# Mutating a minibinder against a TetR family regulator

The target is a TetR family transcriptional regulator from Acetobacteraceae.

Target sequence: MTIPTSQQPDPPARDAATPGLPRRTSTVQILRAAEELFARHGLGGTTMAAIADAAGLPKANLHYYFGSKDMLYRAVLEDILSTWLGDADIWIVTGRTPSEGLTGYIRAKMAWTRARADASRIFAGELLAGGHQIRHFLGFNLRAHVQRMEQVFAYWAQAGLMQPVSAPHLLFCIWAMTQSYADFSPQMEAVLGRGSGLRPDDYEAAVTMILRMVLAGCAIGETEVA

Starting binder: MIDIYLVTLAAQVIVLLRYSNSKKLEDKLIKRLKENGIKISEEQIKEAAKIAEYAPKSSLIVLYNMLRRRAKVDPDNKIVKILLEIVKEKLDE

This is the structural model for those sequences.
Amino acid sequence: MTIPTSQQPDPPARDAATPGLPRRTSTVQILRAAEELFARHGLGGTTMAAIADAAGLPKANLHYYFGSKDMLYRAVLEDILSTWLGDADIWIVTGRTPSEGLTGYIRAKMAWTRARADASRIFAGELLAGGHQIRHFLGFNLRAHVQRMEQVFAYWAQAGLMQPVSAPHLLFCIWAMTQSYADFSPQMEAVLGRGSGLRPDDYEAAVTMILRMVLAGCAIGETEVA
Amino acid sequence: MIDIYLVTLAAQVIVLLRYSNSKKLEDKLIKRLKENGIKISEEQIKEAAKIAEYAPKSSLIVLYNMLRRRAKVDPDNKIVKILLEIVKEKLDE
């Protein structure tokens, strides 16, 4: 049985000279250290002390900015999701053609998957467990983000540049096809005979195949050839 | 076209300001959103409250990071500028 502690964490160390900006830099350092340790050891295998040590900051700073380990874990998940959402702001916009937009989006998703495989696996693990820690974030922020992309796809279809599509299901397919290269990499490594992880050419072959399926499925190549 | 995703972020900031008893900033945000044709519905506030009930300070931190990333790719978006300005002001308190 744990003994109740104070209702409020201690203030951060006095080395915070400028309000806001140094604290925001510290919070980025904490989020990155937490992500790395949660990926390596899981939520249960990670302590606030270990995260503080990895971030190079006093443990009191972690408690001040994020509260408990569970609160920090939720913040890590939300930050991961928000970074994933950013690719659509660049690529899925009405100012691009569907070919340019979907190509850029898929390449960005694969590049992110390759560069941030640990982040992808943390997020996938939470979803497989039921996604309860972030269900409201998913049902509100992610849902609205998909609705925004749906407006872009509808614009492209209305302009005759692609067939009408179900935006949620197209995106579910794209996410599944790209993210599996992090989330299920042992399966792919085994099938491809890779002893030291997937190679750059493996990711390029994946992108080539995914683009072929998506562009054909949206009838984009047909309109561009005509 | 109003970016519905930005509307959900605005709802979250409103709720987080309420949780923090930051009435002056909340009123400022609502006014600036109205001036830009954005009105936050009761349902949007209800959904945002479910997210914010957990940890208001950490939620503002995540939103700040998110808005900064969006501002890099969409630097002339007035709603992004408004939200980023309000959240930064709150975090600087």
């Amino acid at each position: 049985m744990t003994i109740p502690t104070s209702q409020q964490p201690d203030p951060p160390a006095r080395d915070a000279a400028t309000p806001g900006l140094p604290r925001r830099t510290s919070t980025v350092q904490i989020l990155r250290a937490a992500e790395e340790l949660f990926a390596r050891h899981g939520l249960g295998g990670t302590t606030m002390a270990a995260i503080a040590d990895a971030a190079g900051l006093p443990k009191a700073n972690l408690h001040y900015y994020f509260g408990s380990k569970d609160m920090l874990y939720r913040a890590v998940l939300e930050d991961i999701l928000s970074t994933w959402l950013g690719d659509a702001d660049i690529w899925i916009v009405t100012g691009r053609t569907p070919s340019e937009g979907l190509t850029g989006y898929i390449r960005a998703k694969m590049a992110w998957t390759r560069a941030r495989a640990d982040a992808s696996r943390i997020f996938a693990g939470e979803l497989l467990a039921g996604g309860h820690q972030i269900r409201h974030f998913l049902g509100f922020n992610l849902r609205a983000h998909v609705q925004r992309m749906e407006q872009v796809f509808a614009y492209w279809a209305q302009a005759g540049l692609m067939q009408p599509v179900s935006a949620p299901h197209l995106l579910f397919c794209i996410w599944a096809m790209t993210q599996s290269y992090a989330d299920f990499s042992p399966q792919m490594e085994a099938v491809l005979g890779r002893g030291s992880g997937l190679r750059p050419d493996d990711y390029e072959a994946a992108v080539t195949m995914i683009l072929r399926m998506v562009l054909a499925g949206c009838a984009i190549g047909e309109t561009e050839v005509a | 076209m109003i970016d519905i995703y930005l509307v959900t972020l605005a709802a979250q900031v409103i709720v987080l300001l309420r949780y923090s008893n930051s009435k002056k900033l909340e009123d400022k945000l609502i006014k600036r959103l109205k001036e830009n044709g954005i009105k936050i519905s009761e349902e949007q506030i209800k959904e945002a409250a479910k997210i914010a009930e957990y940890a208001p300070k950490s939620s503002l931190i995540v939103l700040y990071n998110m808005l900064r990333r969006r501002a890099k790719v969409d630097p002339d978006n007035k709603i992004v500028k408004i939200l980023l300005e309000i959240v930064k002001e709150k975090l600087d308190e």

All structures and binding effects here are computed rather than measured, so they may be mistaken.

## Candidate 1: p.Tyr54Lys/p.Lys57Pro

In the starting binder, our first incumbent, loop residue Tyr54 rests on target Met71. Lys57, in helix 4, contacts target Tyr64 and Tyr65, hydrogen-bonding to the former. Replacing both is predicted to weaken binding greatly. Lys54 makes a backbone hydrogen bond with target Arg74, but Pro57 only grazes target Tyr65 and the binder shifts. Proline probably cannot match lysine's reach.

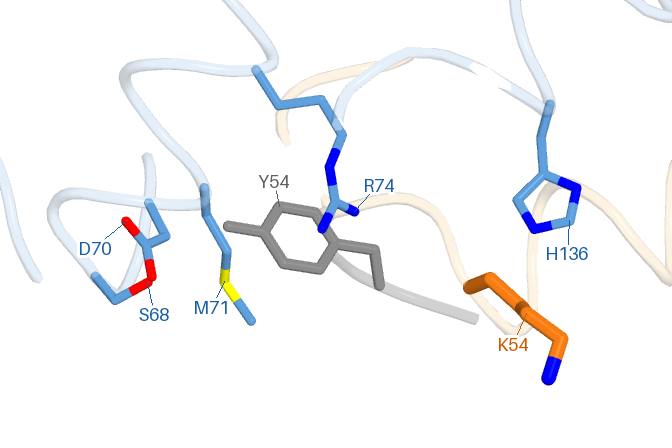
p.Tyr54Lys near target Met71 and Arg74, with the old side chain gray, the new one orange and target residues blue. The close-ups each come from a single predicted structure, whose polar contacts are dashed; a bond that most other predictions lack is treated as absent in the text.

## Candidate 2: p.Tyr5Glu/p.Thr8Val/p.Ala55Asn

On helix 1, Tyr5 contacts target Leu85, Asn141 and His145, while Thr8 meets target Phe140 and Ala144 and hydrogen-bonds to Asn141. Binder loop residue Ala55 brushes target Met71. The combination is predicted to be beneficial and becomes the incumbent.

In a shifted pose, Glu5 forms a salt bridge with target Arg148 and a hydrogen bond with His145, which may outweigh repulsion from nearby Asp89. Val8 fits against target Phe140, Asn141 and Ala144, a largely nonpolar patch that plausibly suits a methyl in place of a hydroxyl. Binder Asn55 makes only light contact. No single mutation can take the credit.

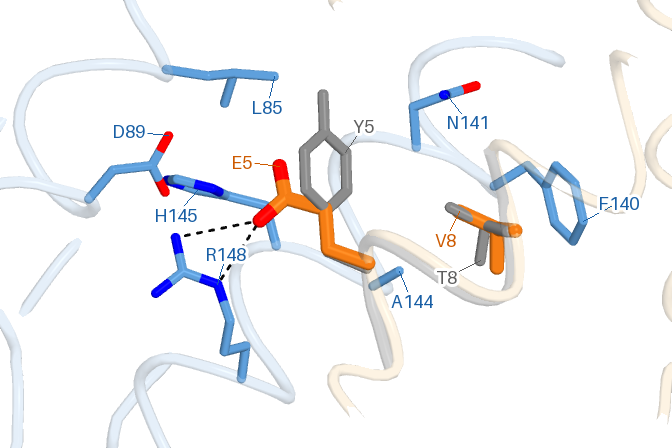
p.Tyr5Glu/p.Thr8Val with target Phe140, Asn141, His145 and Arg148.

## Candidate 3: p.Gln12Met/p.Ser58Thr/p.Arg69Val

Gln12, in helix 1, touches target Phe140 and hydrogen-bonds to Asn141. In helix 4, Ser58 meets target Phe66, while Arg69 salt-bridges target Asp79, hydrogen-bonds to Ser82 and leans on Thr83. These mutations are predicted to be strongly deleterious. Met12 keeps packing and Thr58 adds target Ala75, but Val69 only skims target Gly86. The polar bonds lost at binder positions 12 and 69 are the likely cost.

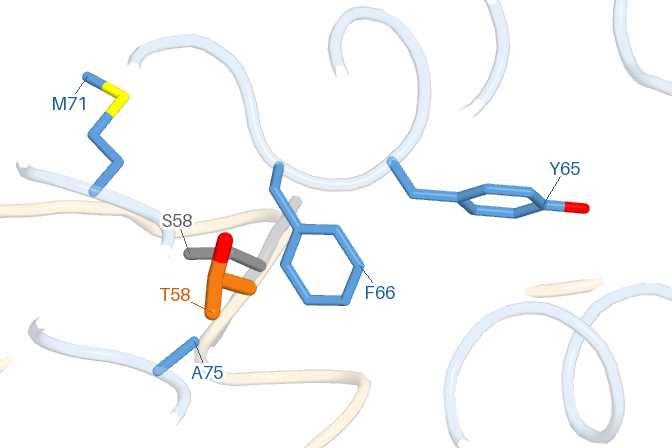
p.Ser58Thr beside target Phe66 and Ala75.

## Candidate 4: p.Ser58Thr/p.Arg69Ala/p.Leu91Val

Ser58 again starts on target Phe66 and Arg69 on target Asp79, Ser82 and Thr83; Leu91, in helix 5, brushes target Arg24. The set is predicted to weaken binding. Thr58 picks up target Ala75, but the binder moves and its Ala69 and Val91 find no stable partner. Losing the arginine's bonds probably matters most.

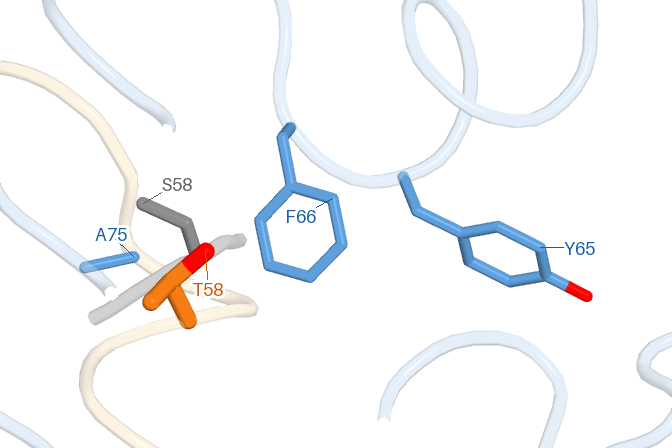
p.Ser58Thr with target Tyr65, Phe66 and Ala75.

## Candidate 5: p.Ile4Glu/p.Lys88Trp

Ile4, in helix 1, nestles against target Ala144, Gln147 and Arg148. Lys88, in helix 5, sits near the similarly charged target Arg24. The pair is predicted to weaken binding sharply. Glu4 hardly makes contact, Trp88 lies on target Pro19 and Gly20, and target Arg24 loses its bonds to binder Tyr64 and Asp92. These losses apparently exceed any relief from repulsion.

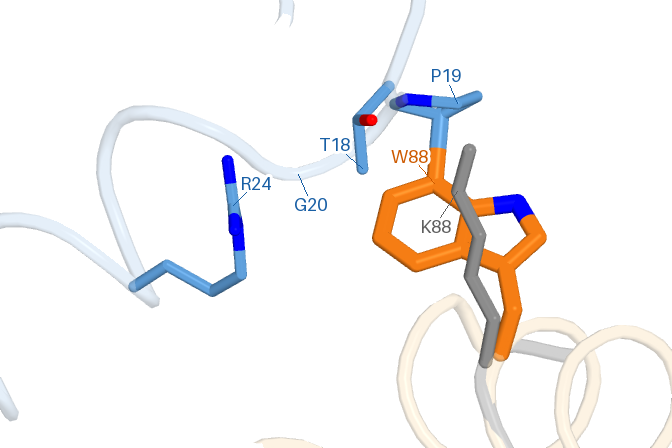
p.Lys88Trp near target Pro19, Gly20 and Arg24.

## Candidate 6: p.Lys57Pro/p.Ile61Val

Along helix 4, Lys57 hydrogen-bonds to target Tyr64, and Ile61 contacts target Thr27, Tyr65 and Phe66. A strongly deleterious effect is predicted. Pro57 only skims the two tyrosines, Val61 loses target Tyr65, and the pose changes. Shorter side chains seem to cover this aromatic patch poorly.

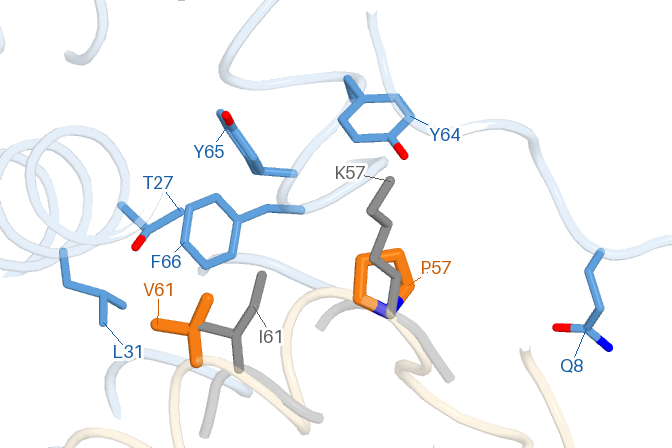
p.Lys57Pro/p.Ile61Val with target Thr27, Tyr64, Tyr65 and Phe66.

## Candidate 7: p.Ala48Trp/p.Arg68Trp/p.Arg69Thr

Ala48, in helix 3, touches target Phe140. In helix 4, Arg68 has no lasting contact, whereas Arg69 bonds to target Asp79 and Ser82. Binding is predicted to weaken greatly. Trp48 stays on target Phe140 and Trp68 reaches target Arg24, but Thr69 makes neither of the arginine's bonds. The binder shifts and helix 3 sheds contacts, perhaps because bulk is added as an anchor is removed.

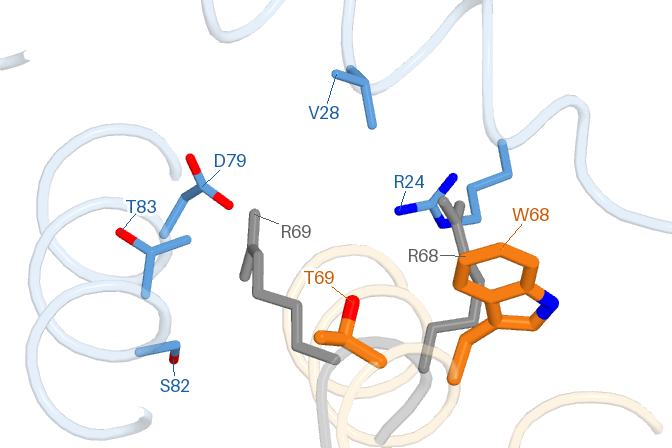
p.Arg68Trp/p.Arg69Thr with target Arg24, Asp79 and Ser82.

## Candidate 8: p.Glu47His/p.Tyr54Leu/p.Asn55Tyr

Glu47, in helix 3, lies against target Phe140. In the following loop, Tyr54 now rests on target Arg74, and Asn55 brushes target Phe66, Gly67 and Met71. This candidate is predicted to be deleterious. His47 keeps its contact and Tyr55 packs more fully, while Leu54 largely lets go. That loss may be responsible, though the contacts give no clear answer.

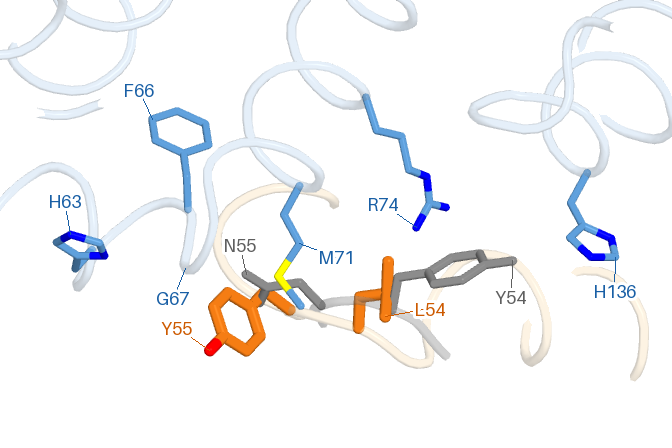
p.Tyr54Leu/p.Asn55Tyr near target Phe66, Met71 and Arg74.

## Candidate 9: p.Ala52Trp/p.Arg69Tyr/p.Arg70His

Ala52, in helix 3, has no stable target partner. On helix 4, Arg69 and Arg70 form salt bridges with target Asp79 and Asp89, respectively. The changes are predicted to weaken binding severely. Trp52 gains no contact, Tyr69 retains only target Thr83, and His70 hydrogen-bonds to target Asp89. Mostly neutral rings probably serve this acidic surface less well than arginines.

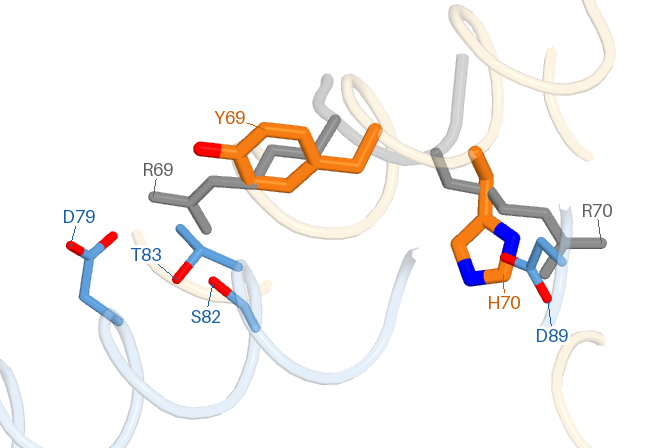
p.Arg69Tyr/p.Arg70His with target Asp79, Ser82, Thr83 and Asp89.

## Candidate 10: p.Gln12Tyr/p.Val73Trp

Gln12 hydrogen-bonds to target Asn141, and Val73, in helix 4, contacts target Asp89 and Ile90. Enlarging both is predicted to be highly deleterious. Tyr12 loses the hydrogen bond and merely grazes target Glu78 and Phe137, while Trp73 keeps only target Ile90. The rings may be too bulky for these sites.

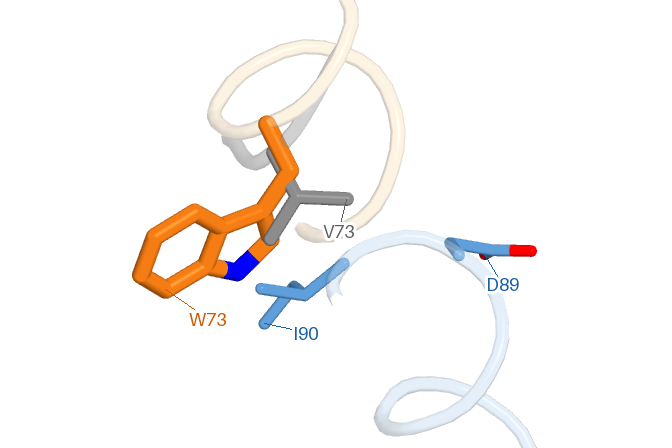
p.Val73Trp beside target Asp89 and Ile90.

## Candidate 11: p.Tyr54Phe/p.Asn55His/p.Val62Asp

Tyr54 contacts target Arg74, Asn55 lightly meets the patch around target Met71, and Val62, in helix 4, sits on target Ala75 and Glu78. The trio is predicted to weaken binding greatly. The binder cannot be placed reliably, so its new contacts are unknown. Burying an aspartate beside target Glu78 is a plausible cause.

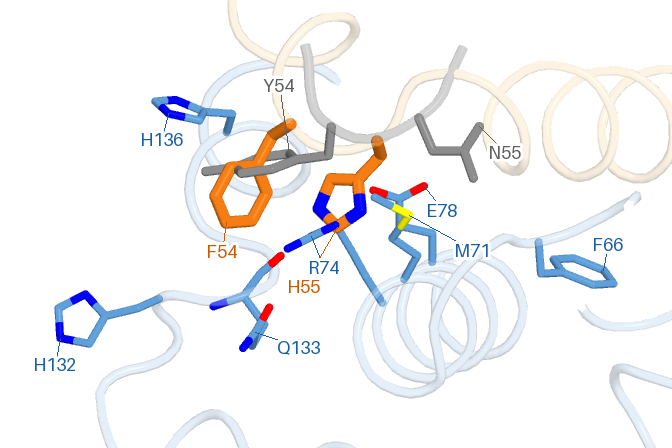
p.Tyr54Phe/p.Asn55His, laid onto the incumbent's pose, near target Met71, Arg74 and Glu78.

## Candidate 12: p.Tyr64Trp/p.Lys88Glu

The binder's own Tyr64, in helix 4, packs against and hydrogen-bonds to target Arg24, while binder Lys88 puts a positive charge nearby. This pair is predicted to strengthen binding and is carried forward in the new incumbent.

Trp64 gives up the hydrogen bond but covers both target Arg24 and Val28. Glu88 forms a salt bridge with target Arg24. Broader packing and the switch from repulsion to attraction could both help, although neither is tested alone.

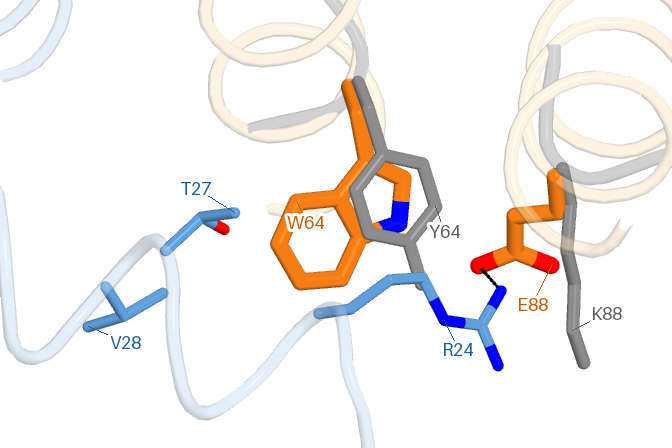
p.Tyr64Trp/p.Lys88Glu with target Arg24, Thr27 and Val28.

## Candidate 13: p.Glu5Ile/p.Gln12Met/p.Arg69Asn

All three binder residues make polar bonds: Glu5 with target His145 and Arg148, Gln12 with target Asn141, and Arg69 with target Asp79 and Ser82. Their replacement is predicted to be strongly deleterious. The binder's Ile5 and Met12 still pack, while Asn69 scarcely reaches target Thr83. Packing alone seems unable to make up for those bonds.

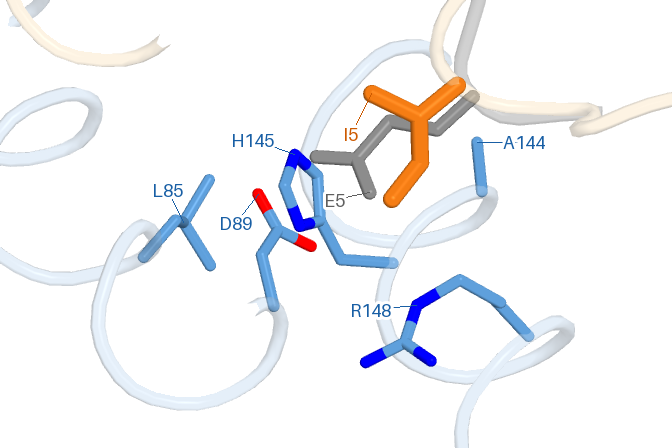
p.Glu5Ile near target His145 and Arg148.

## Candidate 14: p.Asp3Ser/p.Asn55Gln/p.Glu93Asp

Among these binder loop residues, Asp3 salt-bridges target Arg148, Asn55 now hydrogen-bonds to the backbone of target Phe66, and Glu93 brushes target Arg23. The mutations are predicted to weaken binding. Ser3 loses the salt bridge, Asp93 disengages, and Gln55 keeps only its packing against target Met71. Glutamine's extra methylene may misplace the amide.

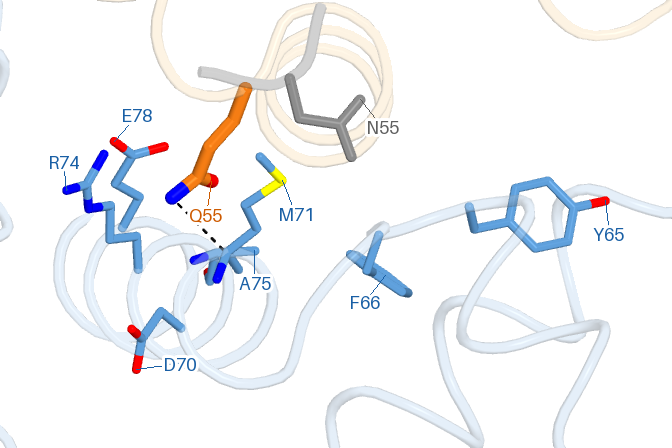
p.Asn55Gln beside target Phe66 and Met71.

## Candidate 15: p.Ala11Leu/p.Ile51His/p.Val73Gly

Ala11, in helix 1, grazes target Phe140. Ile51, in helix 3, spans target His136, Phe137 and Phe140, and Val73 meets target Asp89 and Ile90. The predicted effect is severely deleterious. Binder Leu11 and Gly73 hold no lasting contacts, and His51 keeps only target Phe140. Reduced hydrophobic packing is the likely explanation.

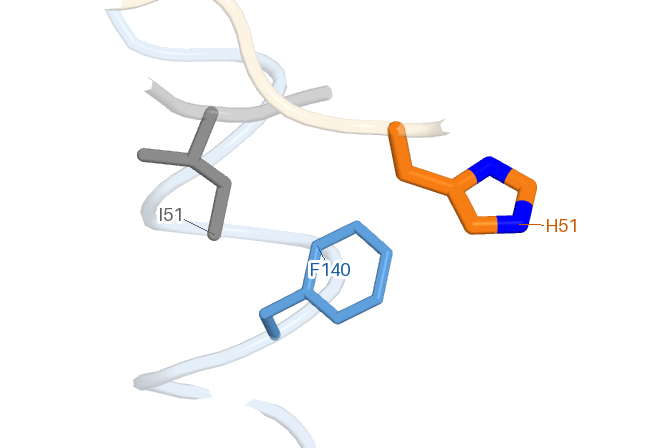
p.Ile51His at target Phe140, with the old binder laid onto the new pose.

## Candidate 16: p.Lys57Pro/p.Ser58Val

Lys57 lies on target Tyr64 and Tyr65. Ser58 contacts target Phe66 and shares a backbone hydrogen bond with target Tyr65. Changing both is predicted to be deleterious. Val58 adds target Ala75 but loses that bond, Pro57 makes only glancing contact, and binder Asn55 and Ile61 lose interactions too. The start of helix 4 probably seats less well.

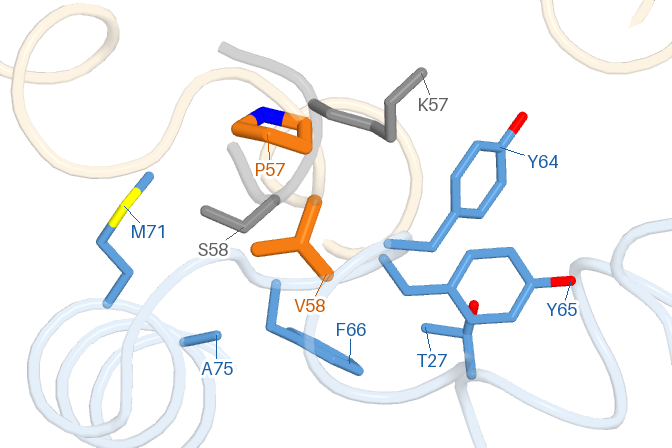
p.Lys57Pro/p.Ser58Val with target Tyr64, Tyr65, Phe66 and Ala75.

## Candidate 17: p.Val8Glu/p.Asn65Ser/p.Leu91Ala

Val8 sits against target Phe140, Asn141 and Ala144. Asn65, in helix 4, skims target Val28, Leu31 and Asp79, and Leu91 now leans on target Arg24. This set is predicted to weaken binding greatly. No dependable pose emerges, so the cause is uncertain, but a charge in the valine's largely nonpolar site is a reasonable suspect.

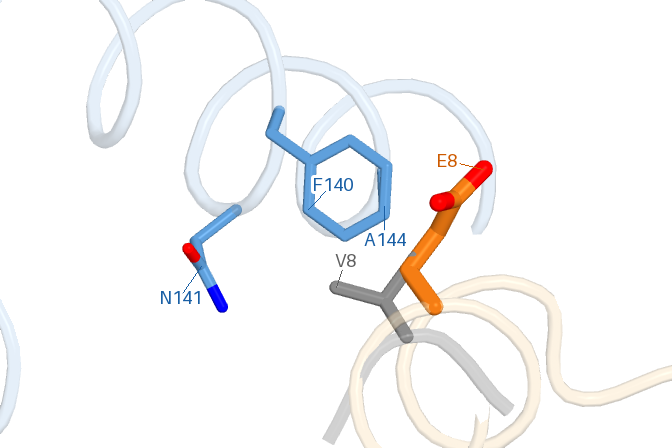
p.Val8Glu with target Phe140, Asn141 and Ala144.

## The final design: p.Tyr5Glu/p.Thr8Val/p.Ala55Asn/p.Tyr64Trp/p.Lys88Glu

The best design is candidate 12, which includes the mutations of candidate 2. It is predicted to bind far better than the start, with a confidently modelled interface.

Final sequence: MIDIELVVLAAQVIVLLRYSNSKKLEDKLIKRLKENGIKISEEQIKEAAKIAEYNPKSSLIVLWNMLRRRAKVDPDNKIVKILLEIVEEKLDE

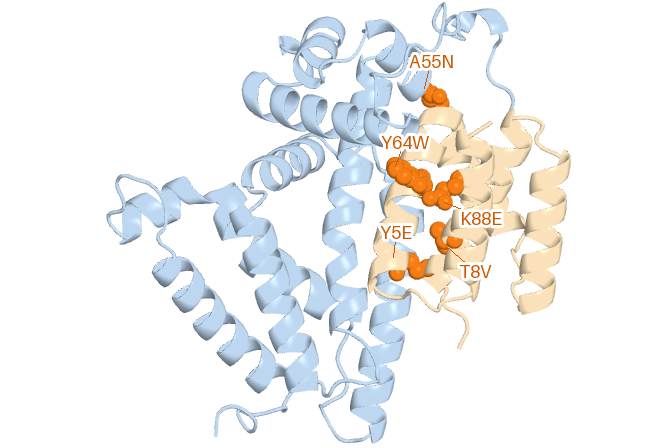
The final complex, with the target pale blue, the binder pale orange and side chains that differ from the start as orange spheres.

## What this target wants

Because mutations come in groups, each positional preference is an inference. On binder helices 1 and 3, the predictions favor aliphatic Ile4, Val8 and Ile51 against the target stretch from His136 to Arg148. They also favor acidic Asp3 and Glu5 beside target Arg148, and the Gln12 amide at target Asn141.

Further along the binder, they favor Tyr54 on target Arg74, with Asn55, long Lys57, small Ser58 and Ile61 around target Tyr64 to Phe66. Binder positions 62 and 73 suit compact valines, while 69 and 70 suit arginines facing target Asp79 and Asp89. Target Arg24 is best served by the binder's aromatic Trp64 and acidic Glu88 and Asp92.

The predictions argue against replacing binder Arg69, introducing proline at 57, putting acids at nonpolar positions 4, 8 or 62, and trading the Gln12 hydrogen bond for hydrophobic bulk.